An antibody against this site on Ljor_1901, a UPF0125 protein from Legionellaceae, faces a mixed surface. Exposed leucine, proline and tryptophan side chains lie among aspartates and a lysine, so the binder has to cover nonpolar patches while accommodating charges of both signs.

Target sequence: MVKVEIVYIKADGNTIHHRLELKSGSTILDALDEVKLWQNHPETKSFSTGIFSKVLPLDTVLKSGDRIEIYRPLTLDPKEKRRQRAKNQ

Starting Fv: VH: QITLKESGPTLVKPTQTLTLTCSFSGFSLEDDGGSVGWIRQPPGKALEWLALILWGGHELHTTSLKTRLTISKDTSKNQVVLTMTNMDPVDTATYYCARNGQIGQSNFLSLDIWGQGTTVTVSS VL: ELVLTQPPSVSAAPGQKVTISCSGSSSDDDYLLVSWYQQLPGTAPKLLIYDERPDLSGIPDRFSGSKSGTSATLGITGLQTGDEADYYCGTFEFSSKEYVFGGGTELTVL

Here is the predicted structure of the unmutated complex.
């Protein structure tokens, strides 16, 4: 069993915090599914996830003590977004 | 430039196993955290998602075909392979591979780059 | 199980505006996040819109997405004959961990 937590800070500043135990070999996706994060907080369907401020793939294997974090997308003004897209092309 | 290309047989007999290879360039599953999936389209019909393989090697499959599908990757060759058993004439379709968005991007569940497709006919 | 419903066809004249709807069947997904795909005749699908984000590379600003509840809408303004294609919505259903496409909408430009 691995003991992990999930932390999500909503736009209004309220914190959603889950502590859970999962089978060894469980992934970020398994943890999110266990707490029904996307069903209970549907806005998070478009957000990235990670551990200790590092964005990680959904099938990253969890270790005890991991804190899964839900990250909001970086918001740029429309002009800056268009300029960055032009550079990437 | 990111590209994907499907390859494999264009004609398969009923009951045979289909093996399709997606060869891609311009990104790496190991470095970019993305995933590659497979979609098919029967002639004149809608798109049907089949499967994808995640960065760590986890497979996701459409429920209706789960027992017939296997998806694997060879990161050294930049390839993803779909295997579909017990082919039937109703499986005649154009098969596409596509990249799911890169990890850390809000569109990682979208199919952002597609191959041109390969048409597979299942006939005696 | 999520089913995405689209009208089978829509049509309008060049220069007009059209909308294509995508409705989810499941009440447990009341915040429908979809992507829109364009499939020109004889070609592979192309990602057009992610959620409501029209600023994807190479996509004209006249394409837009919006959403309300369990429904999403693709909008196309300044319709051109080159927009004649099939359009699909798609989304990931998290409970079943599979991707789902709508049935597709054939856009005819007069």
């Amino acid at each position: 069993m691995v003991k992990v937590e999930i932390v999500y800070i909503k736009a209004d500043g309220n914190t959603i915090h889950h502590r859970l135990e999962l089978k060894s070999g469980s992934t970020i996706l398994d943890a999110l599914d266990e707490v029904k994060l996307w069903q209970n907080h549907p806005e998070t369907k478009s957000f990235s996830t990670g551990i200790f401020s590092k964005v990680l793939p959904l099938d990253t294997v969890l270790k005890s003590g991991d804190r899964i974090e839900i990250y909001r997308p970086l918001t740029l003004d429309p002009k800056e977004k268009r300029r960055q897209r032009a550079k990437n092309q | 430039q990111i590209t994907l290309k499907e390859s494999g047989p264009t004609l398969v007999k009923p009951t045979q196993t289909l093996t399709l290879t997606c060869s891609f360039s311009g990104f790496s599953l190991e470095d970019d955290g993305g995933s590659v999936g497979w979609i098919r389209q029967p002639p004149g019909k809608a798109l049907e998602w089949l499967a994808l393989i995640l960065w760590g090697g986890h497979e996701l499959h459409t429920t209706s075909l789960k027992t017939r599908l296997t998806i694997s990757k060879d990161t050294s060759k930049n390839q993803v392979v779909l295997t579909m058993t017990n082919m039937d004439p109703v499986d005649t379709a154009t098969y596409y591979c596509a990249r799911n968005g890169q990890i850390g991007q809000s569109n990682f569940l979208s199919l952002d780059i597609w191959g041109q497709g390969t048409t597979v006919t299942v006939s005696s | 199980e999520l089913v995405l419903t689209q009208p089978p066809s829509v049509s309008a004249a060049p220069g007009q505006k059209v909308t294509i709807s995508c409705s989810g069947s499941s009440s447990d997904d009341d915040y429908l996040l979809v992507s829109w795909y364009q499939q020109l005749p004889g070609t592979a699908p192309k990602l057009l819109i992610y959620d409501e984000r029209p600023d994807l590379s190479g996509i004209p600003d006249r394409f837009s997405g919006s959403k309300s509840g369990t429904s999403a809408t693709l909008g196309i303004t300044g319709l051109q004959t080159g927009d004649e294609a099939d359009y699909y919505c798609g989304t990931f259903e998290f409970s079943s961990k599979e991707y789902v496409f709508g049935g597709g909408t054939e856009l005819t430009v007069l």

Binder residues are marked HC (heavy chain) or LC (light chain), and unmarked residues belong to the target. Numbering is sequential along each chain and follows no antibody scheme. All structures and binding outcomes here are computed, with no affinity measurement behind them. The starting Fv serves as the first lead.

## Round 1

HC F108→Y + LC F94→D alters two phenylalanines, which rest on L58 from CDR-H3 and on W38 from CDR-L3. One would expect this variant to bind far more weakly than the current lead. No reliable complex emerges. Adding polarity against nonpolar side chains is a plausible cost, although the two effects cannot be separated.

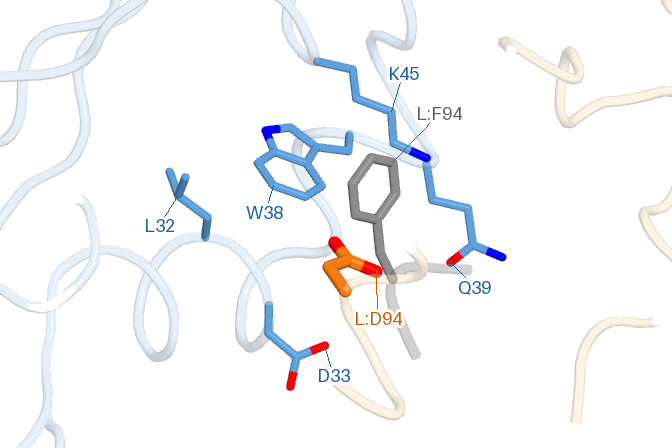
LC F94→D near W38 and K45, with the old side chain gray, the new one orange and target residues blue. These views use one predicted model apiece and draw its polar contacts as dashes; only those that persist from model to model count as bonds in the text.

## Round 2

In HC L54→K + HC W55→N + HC G104→V + HC S106→R, the original residues touch D59, P57, V55 (faintly) and S46, respectively. The variant is predicted to be a much weaker binder than the current lead. Its placement is uncertain, but removing two hydrophobic CDR-H2 side chains may leave the P57–D59 loop poorly covered.

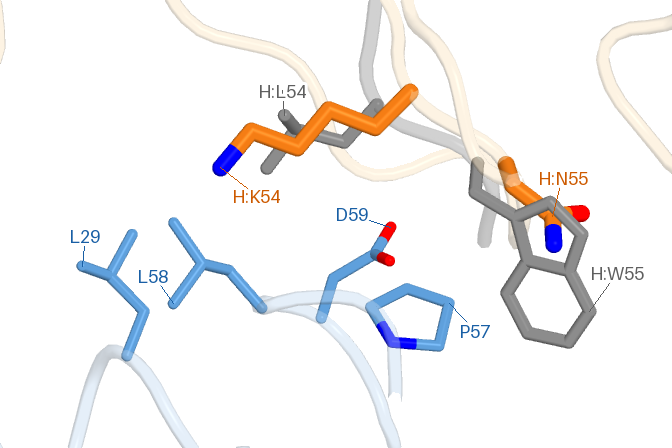
HC L54→K + HC W55→N, overlaid on the lead's pose beside P57, L58 and D59.

## Round 3

LC L33→T + LC D55→Y replaces a CDR-L1 leucine lying against K45 and S46 and a CDR-L2 aspartate lying against R85. With both in place, predicted binding is far worse. The model settles on no clear arrangement. Lost leucine packing or lost negative charge near the arginine could contribute.

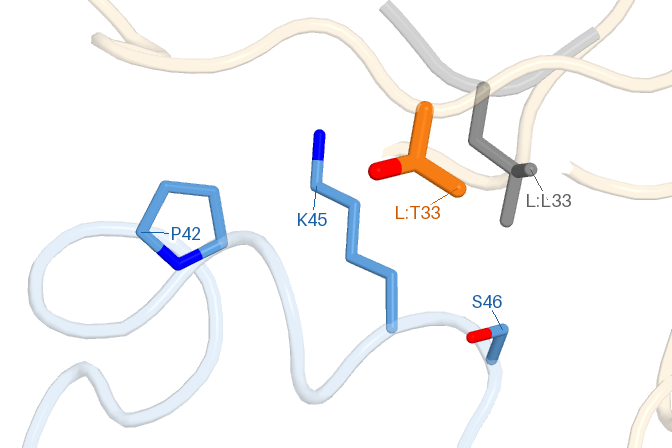
LC L33→T beside P42, K45 and S46.

## Round 4

This round combines HC H58→W + HC G104→Y + LC D29→W + LC L33→I. HC H58 contacts T27 and hydrogen-bonds to D59, HC G104 grazes V55, LC D29 forms a salt bridge with K45, and LC L33 meets K45 and S46. The design ends up with far weaker modelled binding. New contacts cannot be assigned, though three large aromatic side chains may be hard to accommodate together.

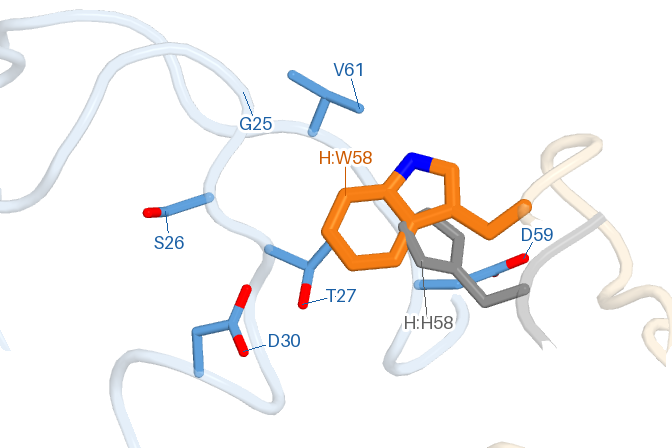
HC H58→W near T27, D30 and D59.

## Round 5

The mutations are HC G56→H + HC G104→L + HC L109→K + LC D55→Y. Beforehand, the HC G56 backbone hydrogen-bonds to D59, HC G104 brushes V55, HC L109 has no stable partner, and LC D55 touches R85. If tested, the variant is expected to come out far behind the current lead. Its binding geometry is unresolved. One possibility is that the CDR-H2 turn needs glycine's flexibility to present its backbone to D59.

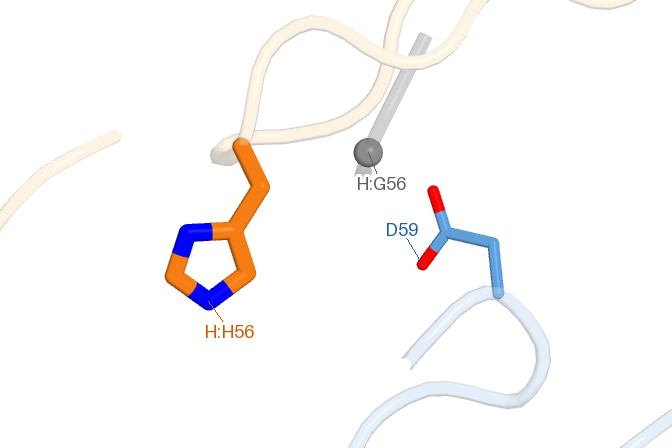
HC G56→H beside D59.

## Round 6

HC S106→G + LC L56→E removes a serine side chain that sits on S46 and replaces a CDR-L2 leucine with no persistent contact. The pair is predicted to roughly preserve affinity, and it is not carried forward. The binder shifts, with HC G106 skimming K45, S46 and F47, and LC E56 just reaching R82 and R85. The serine may contribute little, or the glutamate's attraction to the arginines may offset its loss.

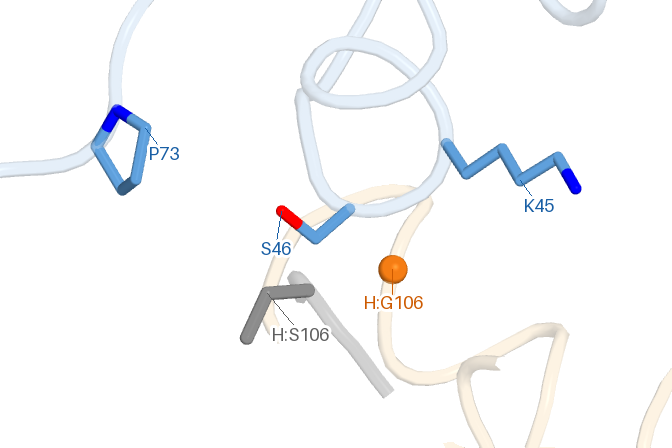
HC S106→G near K45, S46 and P73.

## Round 7

HC H58→N + LC Y31→M changes the histidine that engages T27 and D59, along with a tyrosine that covers P42 and E43 and makes a backbone hydrogen bond to K45. One would expect much looser binding than the current lead's. No dependable structure results. Both replacements lack a flat ring, which may matter for packing on these surfaces.

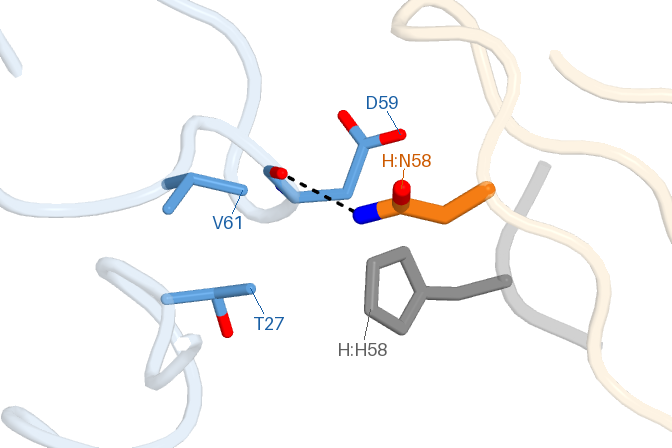
HC H58→N beside T27, D59 and V61.

## Round 8

HC L109→Y + LC L33→N exchanges two leucines, the first without a steady partner and the second against K45 and S46. This variant is computed to be a far weaker binder than the current lead. It cannot be placed with confidence, so contacts do not explain the loss.

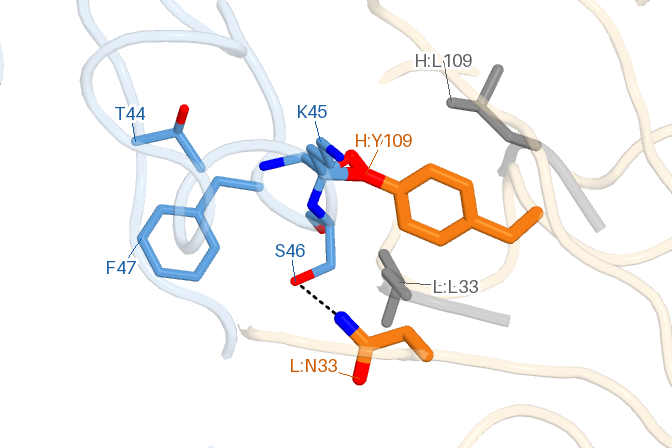
HC L109→Y + LC L33→N near K45, S46 and F47.

## Round 9

HC G56→N + HC G104→H + LC Y31→W + LC Y50→V alters the glycines at D59 and near V55, the tyrosine over P42 and E43, and a framework tyrosine that grazes S46. In the prediction, the antibody ends up binding much worse, with no well-defined orientation. As in round 5, both glycines are replaced, so restricted loop geometry is a possible cause, though the light-chain mutations may also matter.

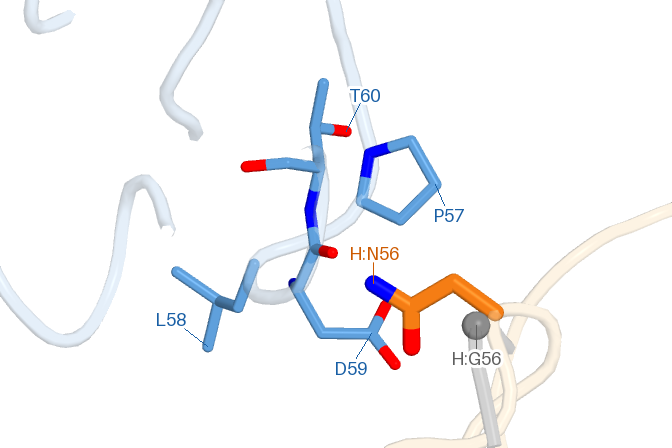
HC G56→N, superimposed on the lead's pose near P57, D59 and T60.

## Round 10

The set is HC S106→T + LC Y50→Q + LC L56→W + LC K97→V. The first two positions adjoin S46 and the third has no regular contact, while LC K97 lies on L29 and forms salt bridges with D30 and D33. The prediction puts this variant far behind the current lead and yields no trustworthy complex. Losing the lysine is a reasonable suspect, since valine has neither its reach nor its charge.

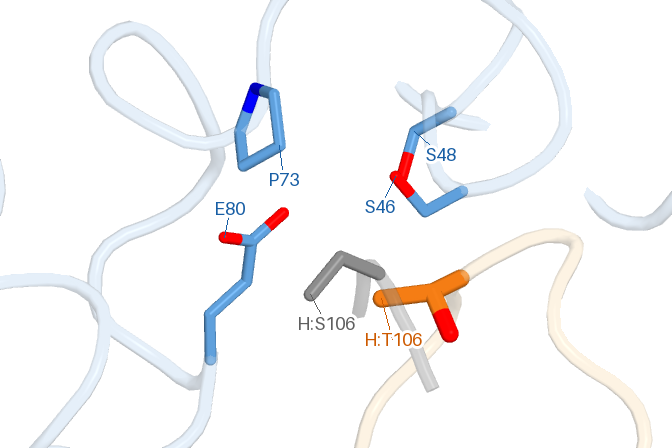
HC S106→T near S46, S48 and P73.

## Round 11

HC D32→P + HC Q102→D + HC S106→T + HC L109→F spans CDR-H1 and CDR-H3. Of the original residues, only HC S106 touches the target consistently, at S46. The combination is predicted to enhance affinity and becomes the current lead, with all four mutations carried forward.

In a shifted pose, HC P32 meets P57, HC F109 rests on L58, and HC T106 stays on S46, while HC D102 finds no steady partner. Added nonpolar packing on the P57–L58 loop is a likely source of the gain, but no single mutation can be credited.

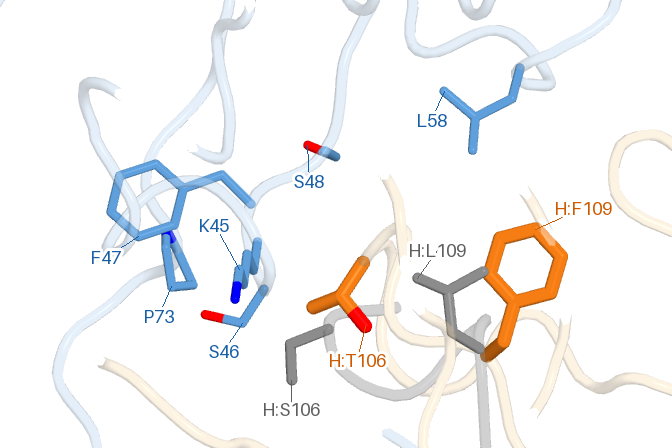
HC S106→T + HC L109→F near S46, F47 and L58.

## Round 12

In HC E30→S + HC D31→T + HC N107→S + LC R53→D, the first two positions lack stable contacts. HC N107 hydrogen-bonds to the F47 backbone and to T49 and touches S48 and L58. LC R53 lies against P78 and the like-charged K81. One would expect this variant to bind far more weakly than the current lead. Its pose is indeterminate. Serine may be too short to replace the asparagine, outweighing any relief of repulsion at K81.

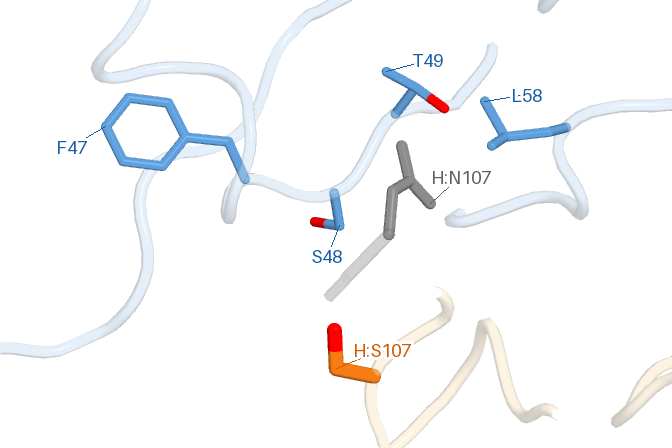
HC N107→S, overlaid on the lead's pose beside F47, S48, T49 and L58.

## Round 13

HC W55→S + LC F94→L removes one aromatic side chain from P57 and another from W38 and K45. The variant is a weaker predicted binder than the current lead. As the antibody repositions, HC S55 only brushes P57 and D59, whereas LC L94 packs among L29, L32, D33 and W38. LC Y31 also loses its packing on E43, and LC K97 on D33. Uncovering P57 may be the main cost, although neither mutation is tested alone.

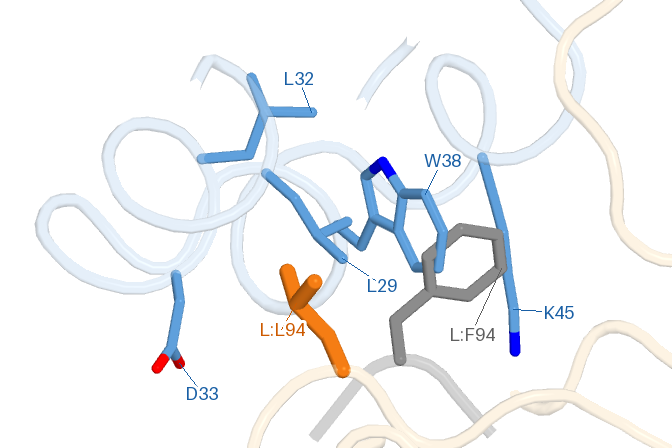
LC F94→L among L29, L32, D33, W38 and K45.

## Round 14

LC D29→F + LC E93→D replaces the aspartate paired with K45 and shortens a CDR-L3 glutamate that has no lasting contact. With these in place, the design is predicted to bind better, and it becomes the current lead.

Neither new residue steadily touches the target. Instead the pose moves, so that LC D28 takes over the K45 salt bridge, LC L32 packs against K45, and HC T106 reaches V55. HC N107 loses its backbone-to-backbone bond with F47, and the packing of LC L33 on K45 and LC K97 on D33 disappears. The benefit appears indirect, perhaps arising from rearranged light-chain loops.

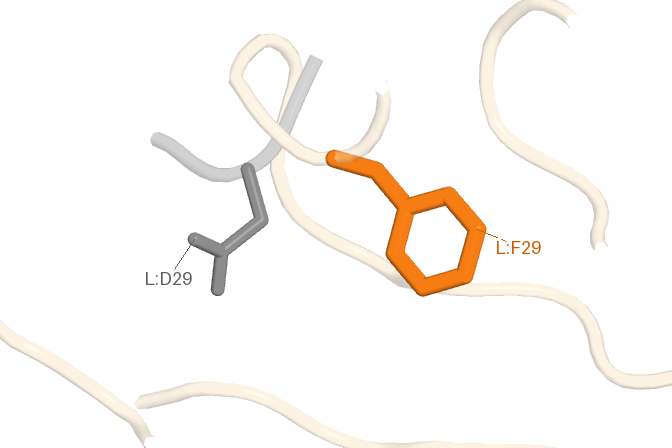
LC D29→F, with the previous binder laid onto the new pose and no target residue near enough to draw.

## Round 15

HC G56→L + HC G57→R + LC Y31→D + LC L33→V changes both glycines whose backbones bond to D59, the tyrosine on P42 and E43, and a leucine now without a steady contact. Computed binding ends up far worse than the current lead's, and no convincing pose forms. Side chains may distort the glycine turn, and an aspartate near E43 could add repulsion.

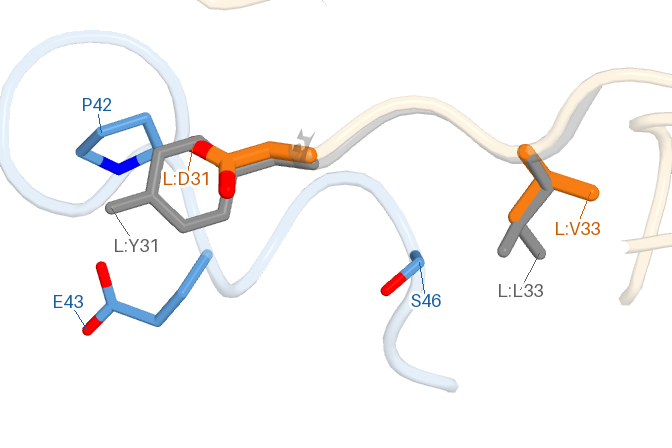
LC Y31→D + LC L33→V, superimposed on the lead's pose near P42, E43 and S46.

## Round 16

In HC L54→V + HC H58→Y + HC F109→N + LC Y31→I, the first two positions contact D59, and the histidine also reaches L29. HC F109 covers L58, and LC Y31 covers P42 and E43. If tested, this variant is expected to trail the current lead by a wide margin. Its interface cannot be modelled reliably, but packing probably suffers at several places at once.

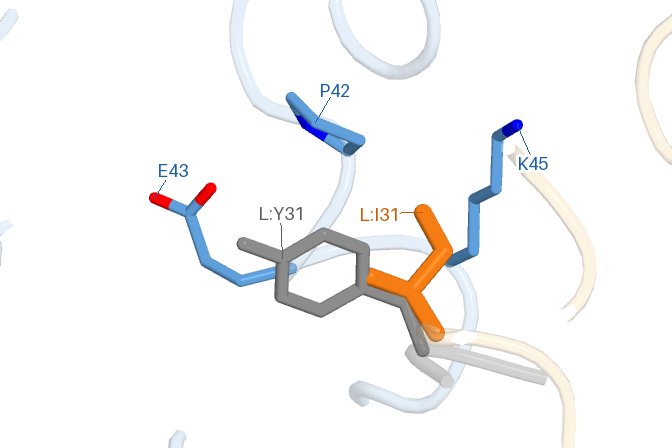
LC Y31→I, overlaid on the lead's pose beside P42, E43 and K45.

## Round 17

HC H58→R + LC K97→S alters two residues that touch L29, with the histidine also engaging D59 and the lysine pairing with D33. The variant is predicted to lower affinity sharply relative to the current lead. No clear binding mode remains. Serine cannot keep the salt bridge, and arginine, despite a charge suited to D59, may fit poorly in place of the compact ring.

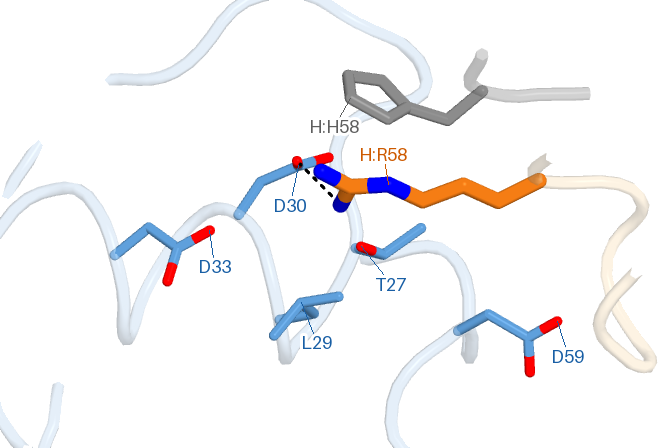
HC H58→R near L29, D33 and D59.

## Final design and target preferences

The best design is the lead from round 14, carrying HC D32→P + HC Q102→D + HC S106→T + HC L109→F + LC D29→F + LC E93→D. It is predicted to bind far better than the starting Fv, with moderate confidence in the modelled interface.

Final Fv: VH: QITLKESGPTLVKPTQTLTLTCSFSGFSLEDPGGSVGWIRQPPGKALEWLALILWGGHELHTTSLKTRLTISKDTSKNQVVLTMTNMDPVDTATYYCARNGDIGQTNFFSLDIWGQGTTVTVSS VL: ELVLTQPPSVSAAPGQKVTISCSGSSSDFDYLLVSWYQQLPGTAPKLLIYDERPDLSGIPDRFSGSKSGTSATLGITGLQTGDEADYYCGTFDFSSKEYVFGGGTELTVL

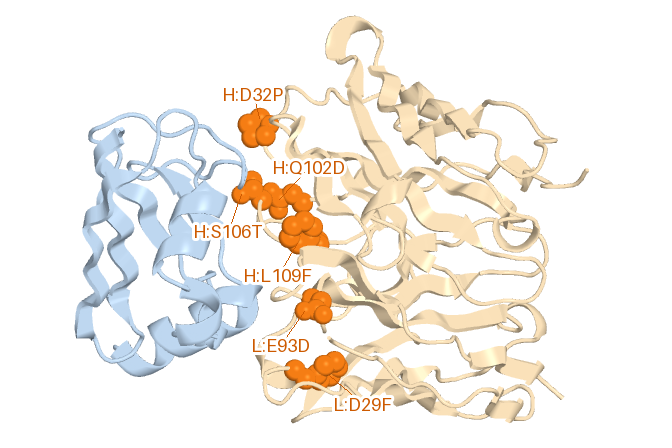
The final complex, with the target pale blue, the binder pale orange and side chains that differ from the start as orange spheres.

The predictions favor nonpolar cover for the target's V55–L58 loop: HC P32 and HC W55 on P57, HC F109 alongside HC N107 on L58, and a small residue such as HC T106 on V55. The adjacent D59 is met by backbone hydrogen bonds from HC G56, HC G57 and HC H58, with HC L54 packed beside it.

On the light chain, they favor tyrosine at LC 31 over P42 and E43, a hydrophobic ring at LC 94 against W38, and lysine at LC 97 to cross L29 and pair with D33. K45 takes an acidic partner and nonpolar packing, supplied here by LC D28 and LC L32, although the acid's position can vary.

Because every mutation is tested in combination, single-position rules remain inferences. Within that limit, the predictions argue against adding side chains to the CDR-H2 glycines or HC G104, replacing HC H58, LC Y31 or LC L33, removing the charge at LC 97, and trading interface aromatics for small polar residues.